# Side-chain choices in a nanobody against a thioredoxin-like protein

The target is a thioredoxin-like fold domain-containing protein from Chloroflexota: MKRSQSGFEQRRVYRRLRMLQIKVFGTTPPCANCKRAEVQAQKAADQFPGQVEVVKLDALGAEAEQFGLVTTPLVVVDEKVIGAGKVVPAERLISIIEKYIGAV

The starting binder is a nanobody (VHH): QVQLQESGGGLVQAGGSLRLSCAASGRTDGLYAMAWFRQTPGKEREFVAAIIWSDGRTLYADSVKGRLTISRGNAKNTVSLQMNVLKPDDTAVYYCAAFAGYDGNAHLYWGQGTQVTVSS

Predicted starting complex, target first:
Amino acid sequence: MKRSQSGFEQRRVYRRLRMLQIKVFGTTPPCANCKRAEVQAQKAADQFPGQVEVVKLDALGAEAEQFGLVTTPLVVVDEKVIGAGKVVPAERLISIIEKYIGAV
Amino acid sequence: QVQLQESGGGLVQAGGSLRLSCAASGRTDGLYAMAWFRQTPGKEREFVAAIIWSDGRTLYADSVKGRLTISRGNAKNTVSLQMNVLKPDDTAVYYCAAFAGYDGNAHLYWGQGTQVTVSS
């Protein structure tokens, strides 16, 4: 019984290892709207436990180069820019994530 | 807002060295980083190097690692770019940039640029 639920739990952990990421690019130390964007991203991620995580990244780091970043905060979901130079509300992030997860 | 002044560009033979300098003045509160970008005609500006103001951490484009070094200069709010083993492909206008935030966001602010020409 526990071993078959354990196998199911391993599949859930496997799905977590392929978690959808909300990337929030900001300054070091974070700008005021960088902090607000992180809060909104975390609020959105909390609605999808085990499926979505927030990753904080440096706007001048290597990961940001592909987006041509010049303005913070930059909010990216699954390699797509959702907002640049603005705080994306959690409600908008939730809606986007629901479409992504629903399509899978 | 923040003003940037580059210096140290010029003509150099391949394999040679140059040191660029940039000073930030005006509104320098809210400075998060200073950086160098470069641009050749017909292309977008490309990132070269940055230094994070709070902790001195440096970042480099892969194309320049090991040859170009960003550091803080002697004067307040100044950075330098030491350029060694220069190649003709390094020929570009080099722009100083300040990554600075006012009113809660951060943006890049640009200097006027300084020409670096590497002859073969």

Residues are numbered sequentially along each chain, not by an antibody scheme. Every structure and effect on binding described here is computed, not measured.

The site consists mostly of target loops. On one side, binder Y32 in CDR1 and I52 and S54 in CDR2 meet the target's T27 to C31 stretch, while binder R57 and L59 reach target D58 and L60. CDR3 covers the rest, placing F99 beside target A59 and L60 and running from target N33, in a helix, to the loop carrying V70 and T72.

Each variant is made from the best design so far, called the parent, and compared with it.

## 1. L108->V

Binder L108, in CDR3, rests against target V70, and their backbones share a hydrogen bond. With valine, the design ranks far worse. No reliable pose emerges, so we can only infer that the shorter, β-branched side chain fits this loop poorly.

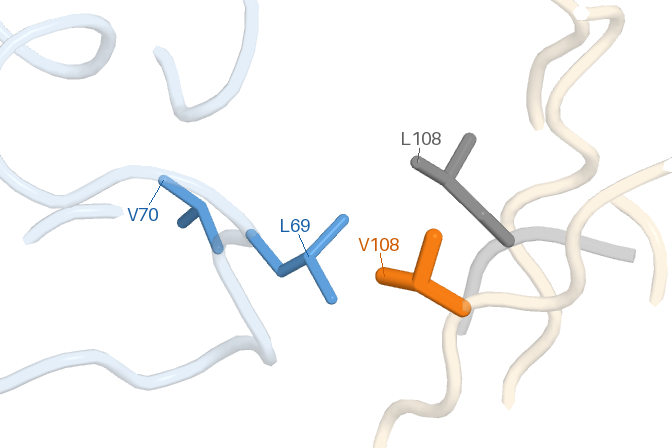
L108->V beside target L69 and V70, with the old side chain gray, the new one orange and target residues blue. The close-ups each come from a single predicted structure, whose polar contacts are dashed; the text follows the consensus of the predictions, so the two can differ.

## 2. L59->Y

In CDR2, binder L59 lies against target L60. The tyrosine variant outperforms the starting design in silico and becomes the parent. The ring keeps that contact and extends to target G61, although binder R57 loses its salt bridge to target D58. Broader packing may be worth more here than the ion pair.

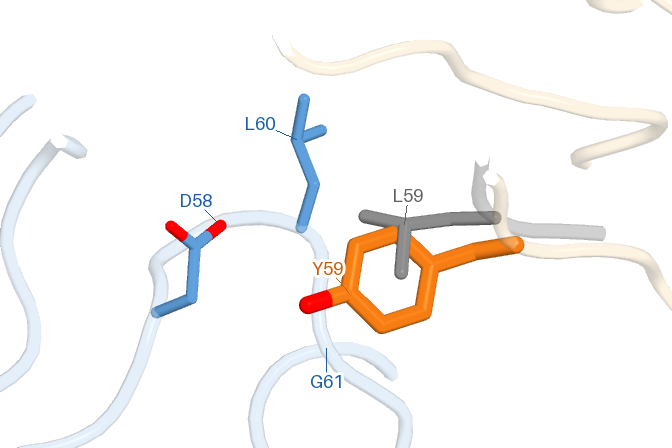
L59->Y with target D58, L60 and G61.

## 3. A106->G

Binder A106, in CDR3, nestles against target T72, and its backbone hydrogen-bonds to target T71 and T72. Removing its methyl group is predicted to destabilize the complex. Glycine keeps the bonds to T72 but loses the packing, and CDR2 lets go of target T28. The methyl probably fills a small space while limiting the loop's flexibility.

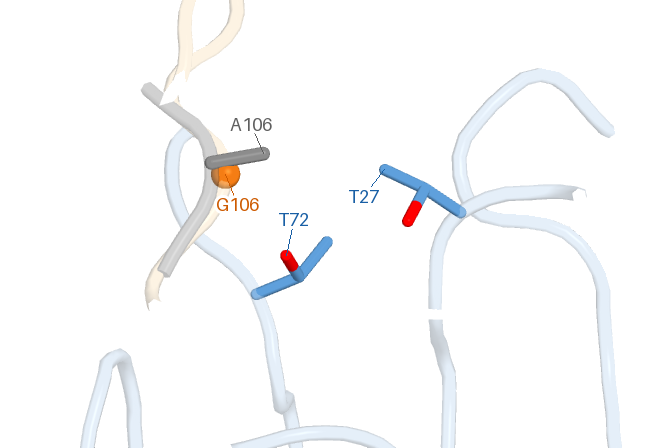
A106->G near target T27 and T72.

## 4. F99->Y

In the parent, binder F99 touches target A59, L60, L69, V70 and T72. Tyrosine ranks worse. It makes a hydrogen bond to the backbone of target A59 but leaves L69 and V70, and binder S54 and R57 lose their bonds to target T28. The new bond apparently does not repay the cost of fitting a hydroxyl into largely nonpolar surroundings.

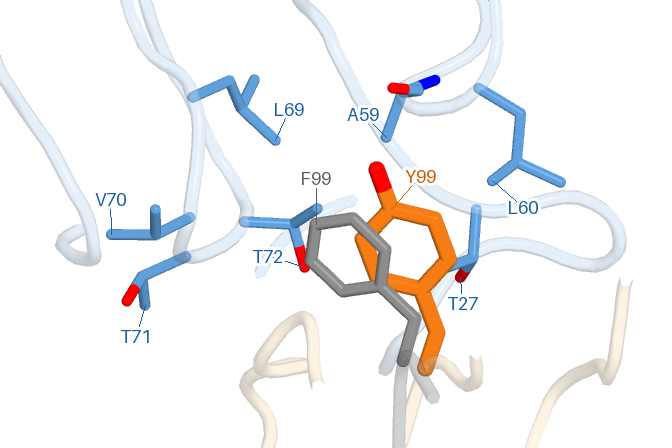
F99->Y among target A59, L60, L69, V70 and T72.

## 5. F99->L

The same binder phenylalanine, spanning target A59 and L60 and the V70 loop, now gives way to leucine. This variant ranks far better and becomes the parent, carrying L59->Y + F99->L.

L99 itself touches only target A59 and L60, and the gains come elsewhere. Binder A35 and framework F37 now meet target L60, while framework R45 forms a salt bridge with target E65. In exchange, binder Y59 leaves L60, and binder S54 and R57 lose their bonds to target T28. A smaller nonpolar side chain plausibly lets the body of the nanobody settle closer to the target.

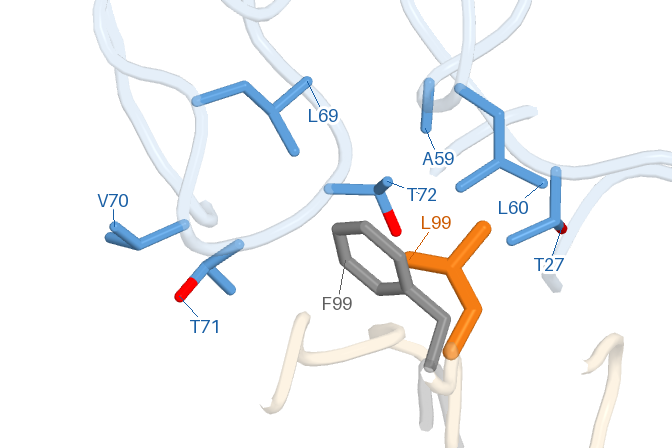
F99->L among target A59, L60, L69, V70 and T72.

## 6. A50->I

Binder A50, in CDR2, only grazes target L60. Isoleucine underperforms by a wide margin in silico. It does pack against L60, but binder A35 loses that residue, binder Y32 leaves target C31, and the salt bridge to target E65 breaks. The added bulk seems to act as a wedge.

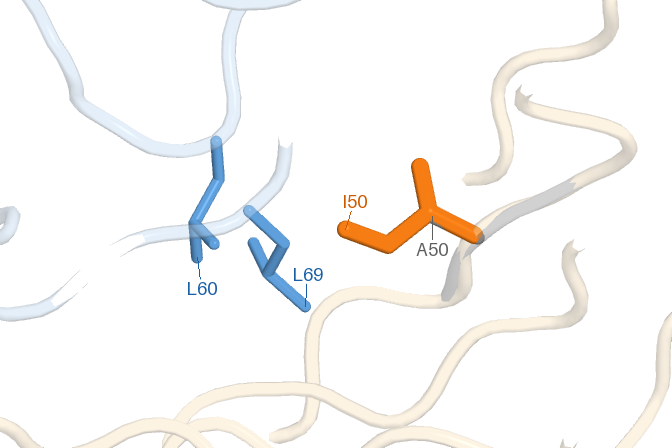
A50->I near target L60 and L69, with the parent laid onto the new pose.

## 7. A106->T

Threonine replaces the binder alanine that holds target T72 through packing and backbone hydrogen bonds. The edit is predicted to destabilize the complex severely. Threonine's side chain hydrogen-bonds to T72, but the pose shifts and binder A35 and F37 come off target L60. A branched side chain likely fits here only by displacing the binder.

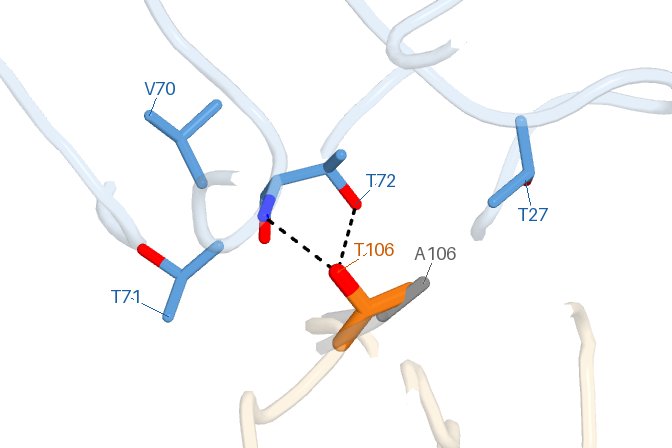
A106->T with target T27, V70, T71 and T72.

## 8. D103->L

Binder D103, in CDR3, makes only glancing contact with target N33. The leucine variant ranks far worse. Leucine finds no consistent partner and the binder moves, losing the contact of A35 with target L60, that of L99 with target A59, and the salt bridge to target E65. Direct contacts do not explain this, though aspartate may help shape CDR3.

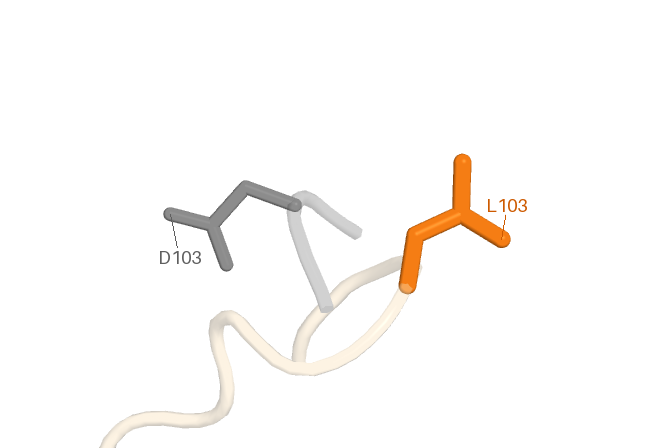
D103->L with the parent laid onto the new pose and no target residue close enough to draw.

## 9. N105->Y

In CDR3, binder N105 hydrogen-bonds to target N33 and the backbone of target G85 while lying against T71 and T72. Tyrosine greatly underperforms the parent in silico. The prediction settles on no dependable pose, perhaps because the ring is too large for a space that suits a compact amide.

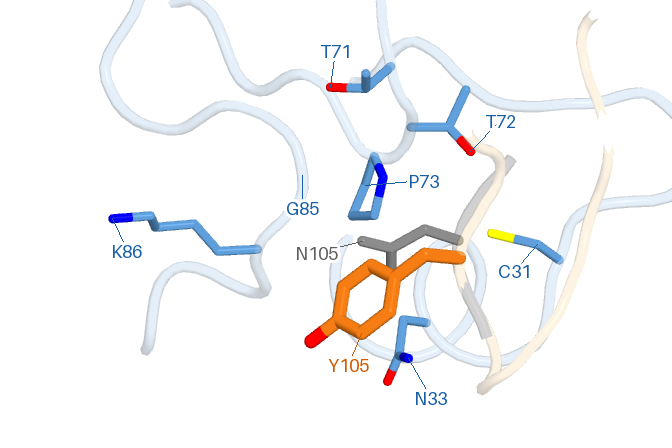
N105->Y among target N33, T71, T72 and G85.

## 10. N105->D

Aspartate keeps the shape of binder N105, the link between target N33 and G85, but changes its chemistry. It ranks far worse than the parent, and the binder's placement is uncertain. An amide can donate a hydrogen bond to a backbone carbonyl, whereas a carboxylate cannot and is costly to bury. The position appears to need a neutral donor as well as modest size.

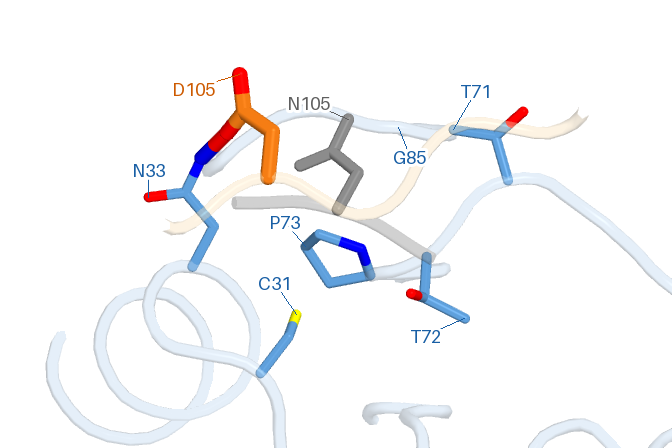
N105->D among target N33, T71, T72 and G85.

## 11. G104->V

Binder G104, in CDR3, bonds backbone to backbone with target A32 and N33. Valine is predicted to be strongly destabilizing, and no trustworthy arrangement of the complex results. Glycine permits a close approach and backbone angles that valine disfavors, and either could matter against this helix.

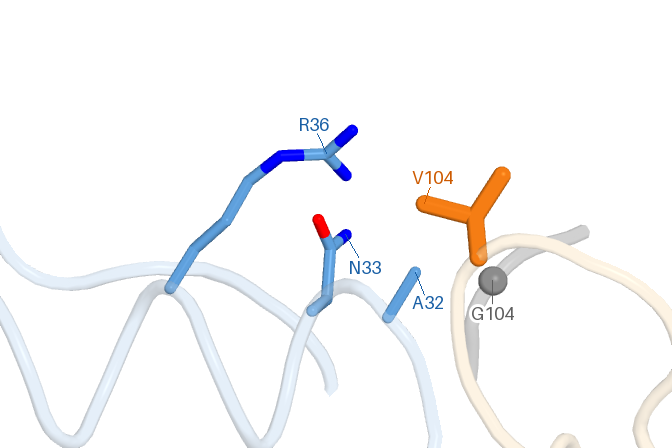
G104->V beside target A32, N33 and R36.

## 12. A106->K

Lysine puts a long, charged chain where binder A106 meets target T72. The design ranks far worse. Its pose is too uncertain to read contacts from, but a space that seems tight for threonine would hardly accept lysine.

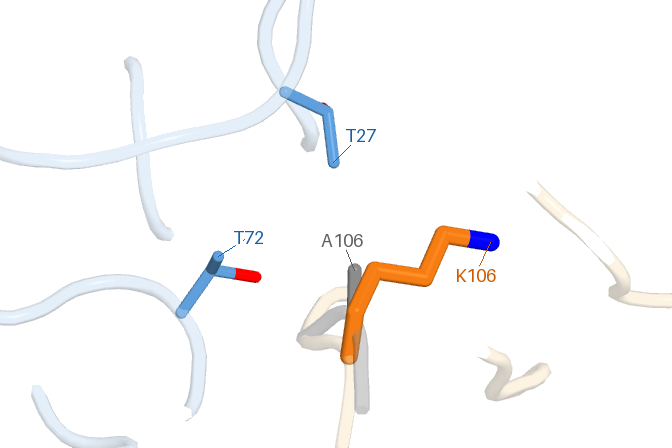
A106->K near target T27 and T72.

## 13. L99->Q

Binder L99 sits against target A59 and L60, and glutamine offers similar bulk with a polar end. The variant underperforms in silico. Q99 touches target T27 and L60, but binder A35 and F37 leave L60 and the salt bridge to target E65 disappears. This suggests that leucine's nonpolar character matters along with its size.

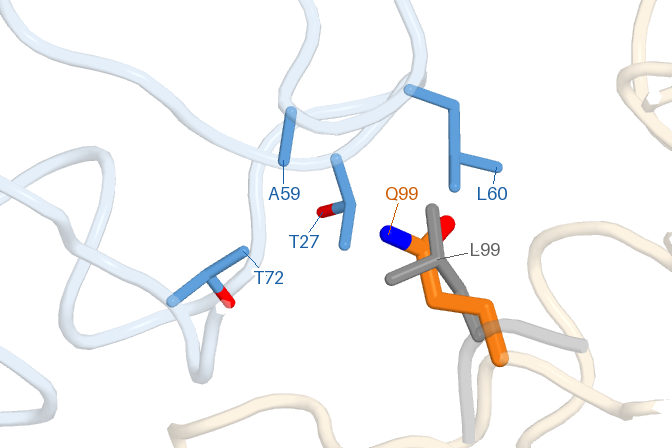
L99->Q with target T27, A59, L60 and T72.

## 14. I52->L

Binder I52, in CDR2, leans on target T28. Its isomer leucine ranks far worse. The side chain switches to target L60, the pose shifts, and binder A35 and F37 lose their hold on that residue. Moving the branch point seems enough to redirect the packing, so even a conservative edit can rearrange an interface.

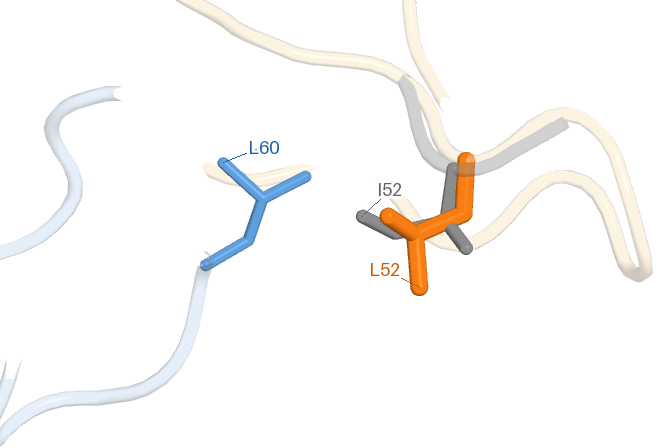
I52->L beside target L60, with the parent laid onto the new pose.

## 15. A35->P

At the end of CDR1, binder A35 contacts target L60. Proline is predicted to destabilize the complex. It still touches L60, and binder Y59 returns there, but binder F37 leaves and the salt bridge to target E65 is lost. Proline's rigid ring and missing backbone NH may disturb the neighboring framework.

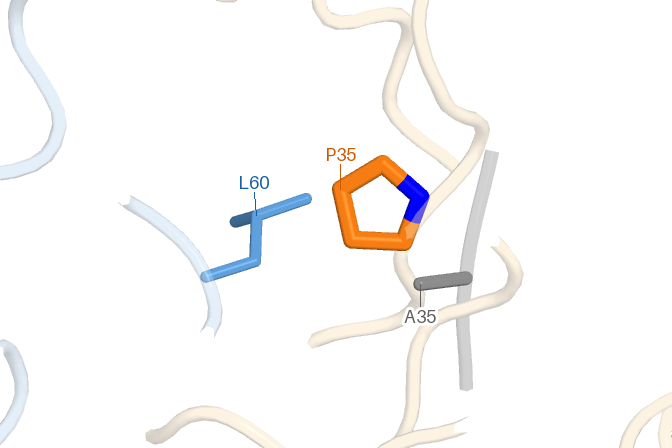
A35->P next to target L60.

## 16. A106->L

Leucine offers more nonpolar surface where the methyl of binder A106 touches target T72. In silico it falls far below the parent, with no credible pose. Since polar, charged and nonpolar replacements larger than alanine all fare poorly, size is the likeliest limit.

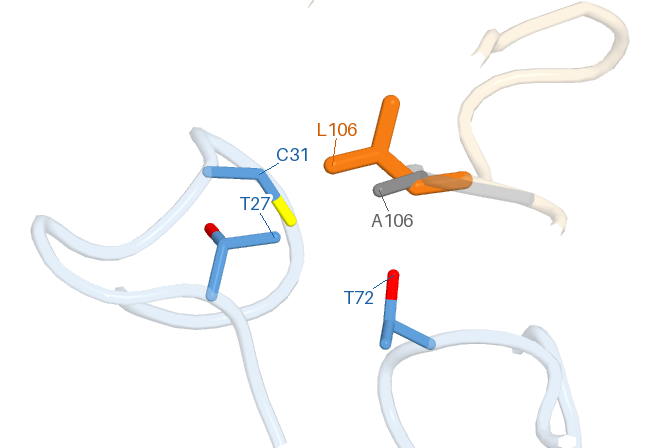
A106->L near target T27, C31 and T72.

## 17. H107->K

Binder H107, in CDR3, both packs against and hydrogen-bonds to target T71. Lysine ranks worse. It keeps the packing without the bond, and although CDR2 regains hydrogen bonds to target T28, binder A35 and F37 leave target L60 and the salt bridge to target E65 breaks. Histidine's ring probably positions a polar atom more precisely than a flexible chain can.

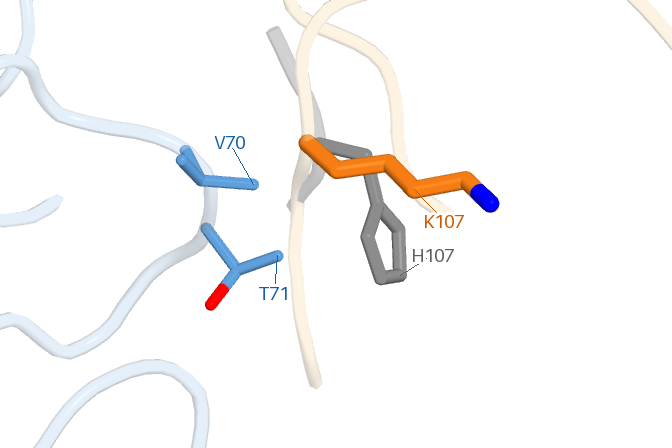
H107->K beside target V70 and T71.

## 18. L108->F

In the current parent, binder L108 touches target L69 and V70 and shares a backbone hydrogen bond with V70. Phenylalanine underperforms in silico. The ring lies against target L60 and L69, the bond to V70 is gone, and binder A35 and F37 lose L60. Read alongside the valine variant, this suggests that leucine has the reach to pack without crowding its neighbors.

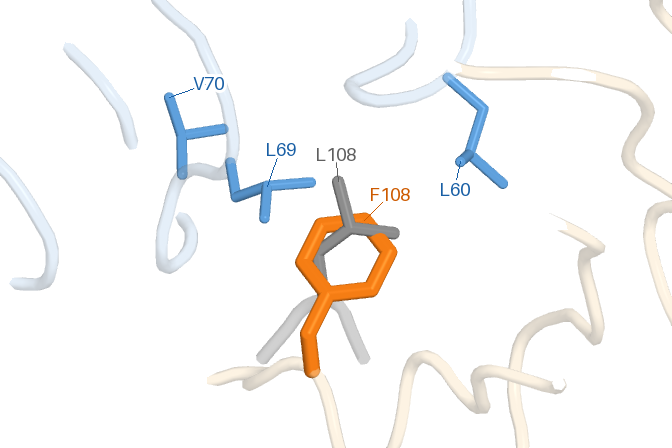
L108->F with target L60, L69 and V70.

## 19. Y32->W

Binder Y32, in CDR1, rests on target T27 and C31. Tryptophan is predicted to destabilize the complex greatly. It keeps those partners and adds target T28 and P29, so the contacts do not account for the result. Touching more of the target is no guarantee of a better rank.

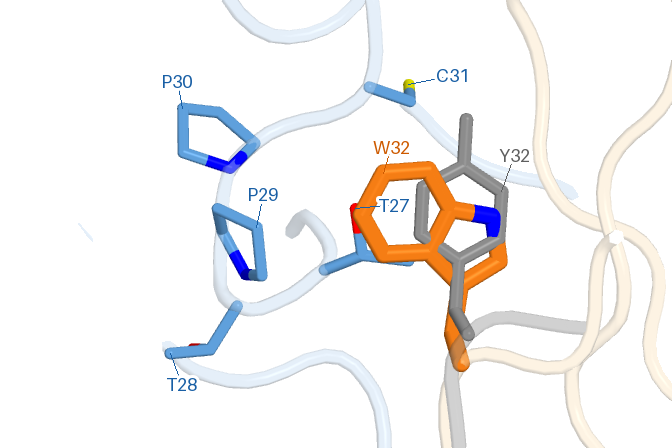
Y32->W along target T27, T28, P29, P30 and C31.

## The final design and what this target wants

The best design is variant 5, L59->Y + F99->L, which ranks far better than the start and has a confidently predicted interface.

Its sequence is: QVQLQESGGGLVQAGGSLRLSCAASGRTDGLYAMAWFRQTPGKEREFVAAIIWSDGRTYYADSVKGRLTISRGNAKNTVSLQMNVLKPDDTAVYYCAALAGYDGNAHLYWGQGTQVTVSS

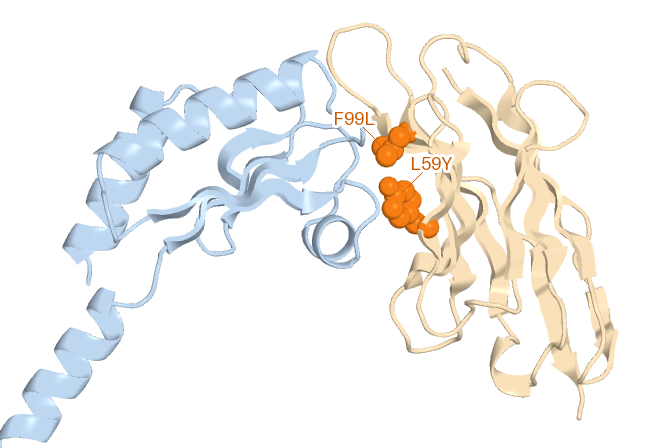
The final complex, with the target pale blue, the binder pale orange and the side chains from L59->Y + F99->L as orange spheres.

The predictions favor a binder whose CDR3 follows the target closely from A32 and N33 to the L69 to T72 loop, held largely by backbone hydrogen bonds. On the binder, that means glycine at 104, asparagine's neutral amide at 105, a methyl and no more at 106, a hydrogen-bonding histidine at 107 and leucine at 108. Aspartate is preferred to leucine at 103 despite making little contact.

The other focus is target L60. A medium-sized nonpolar leucine at binder position 99, with alanines at 35 and 50, appears to let framework F37 reach L60 and framework R45 pair with target E65. Binder Y32 and I52 suit the target's T27 to C31 stretch. Tyrosine is favored at binder position 59, though its advantage is shown only alongside F99.

The predictions argue against added bulk at binder positions 32, 50, 104 and 106, a charge or ring at 105, polar groups at 99, proline at 35, and altered branching at 52 or 108. Above all, they disfavor a new local contact that comes at the expense of the CDR3 backbone bonds or the packing around target L60.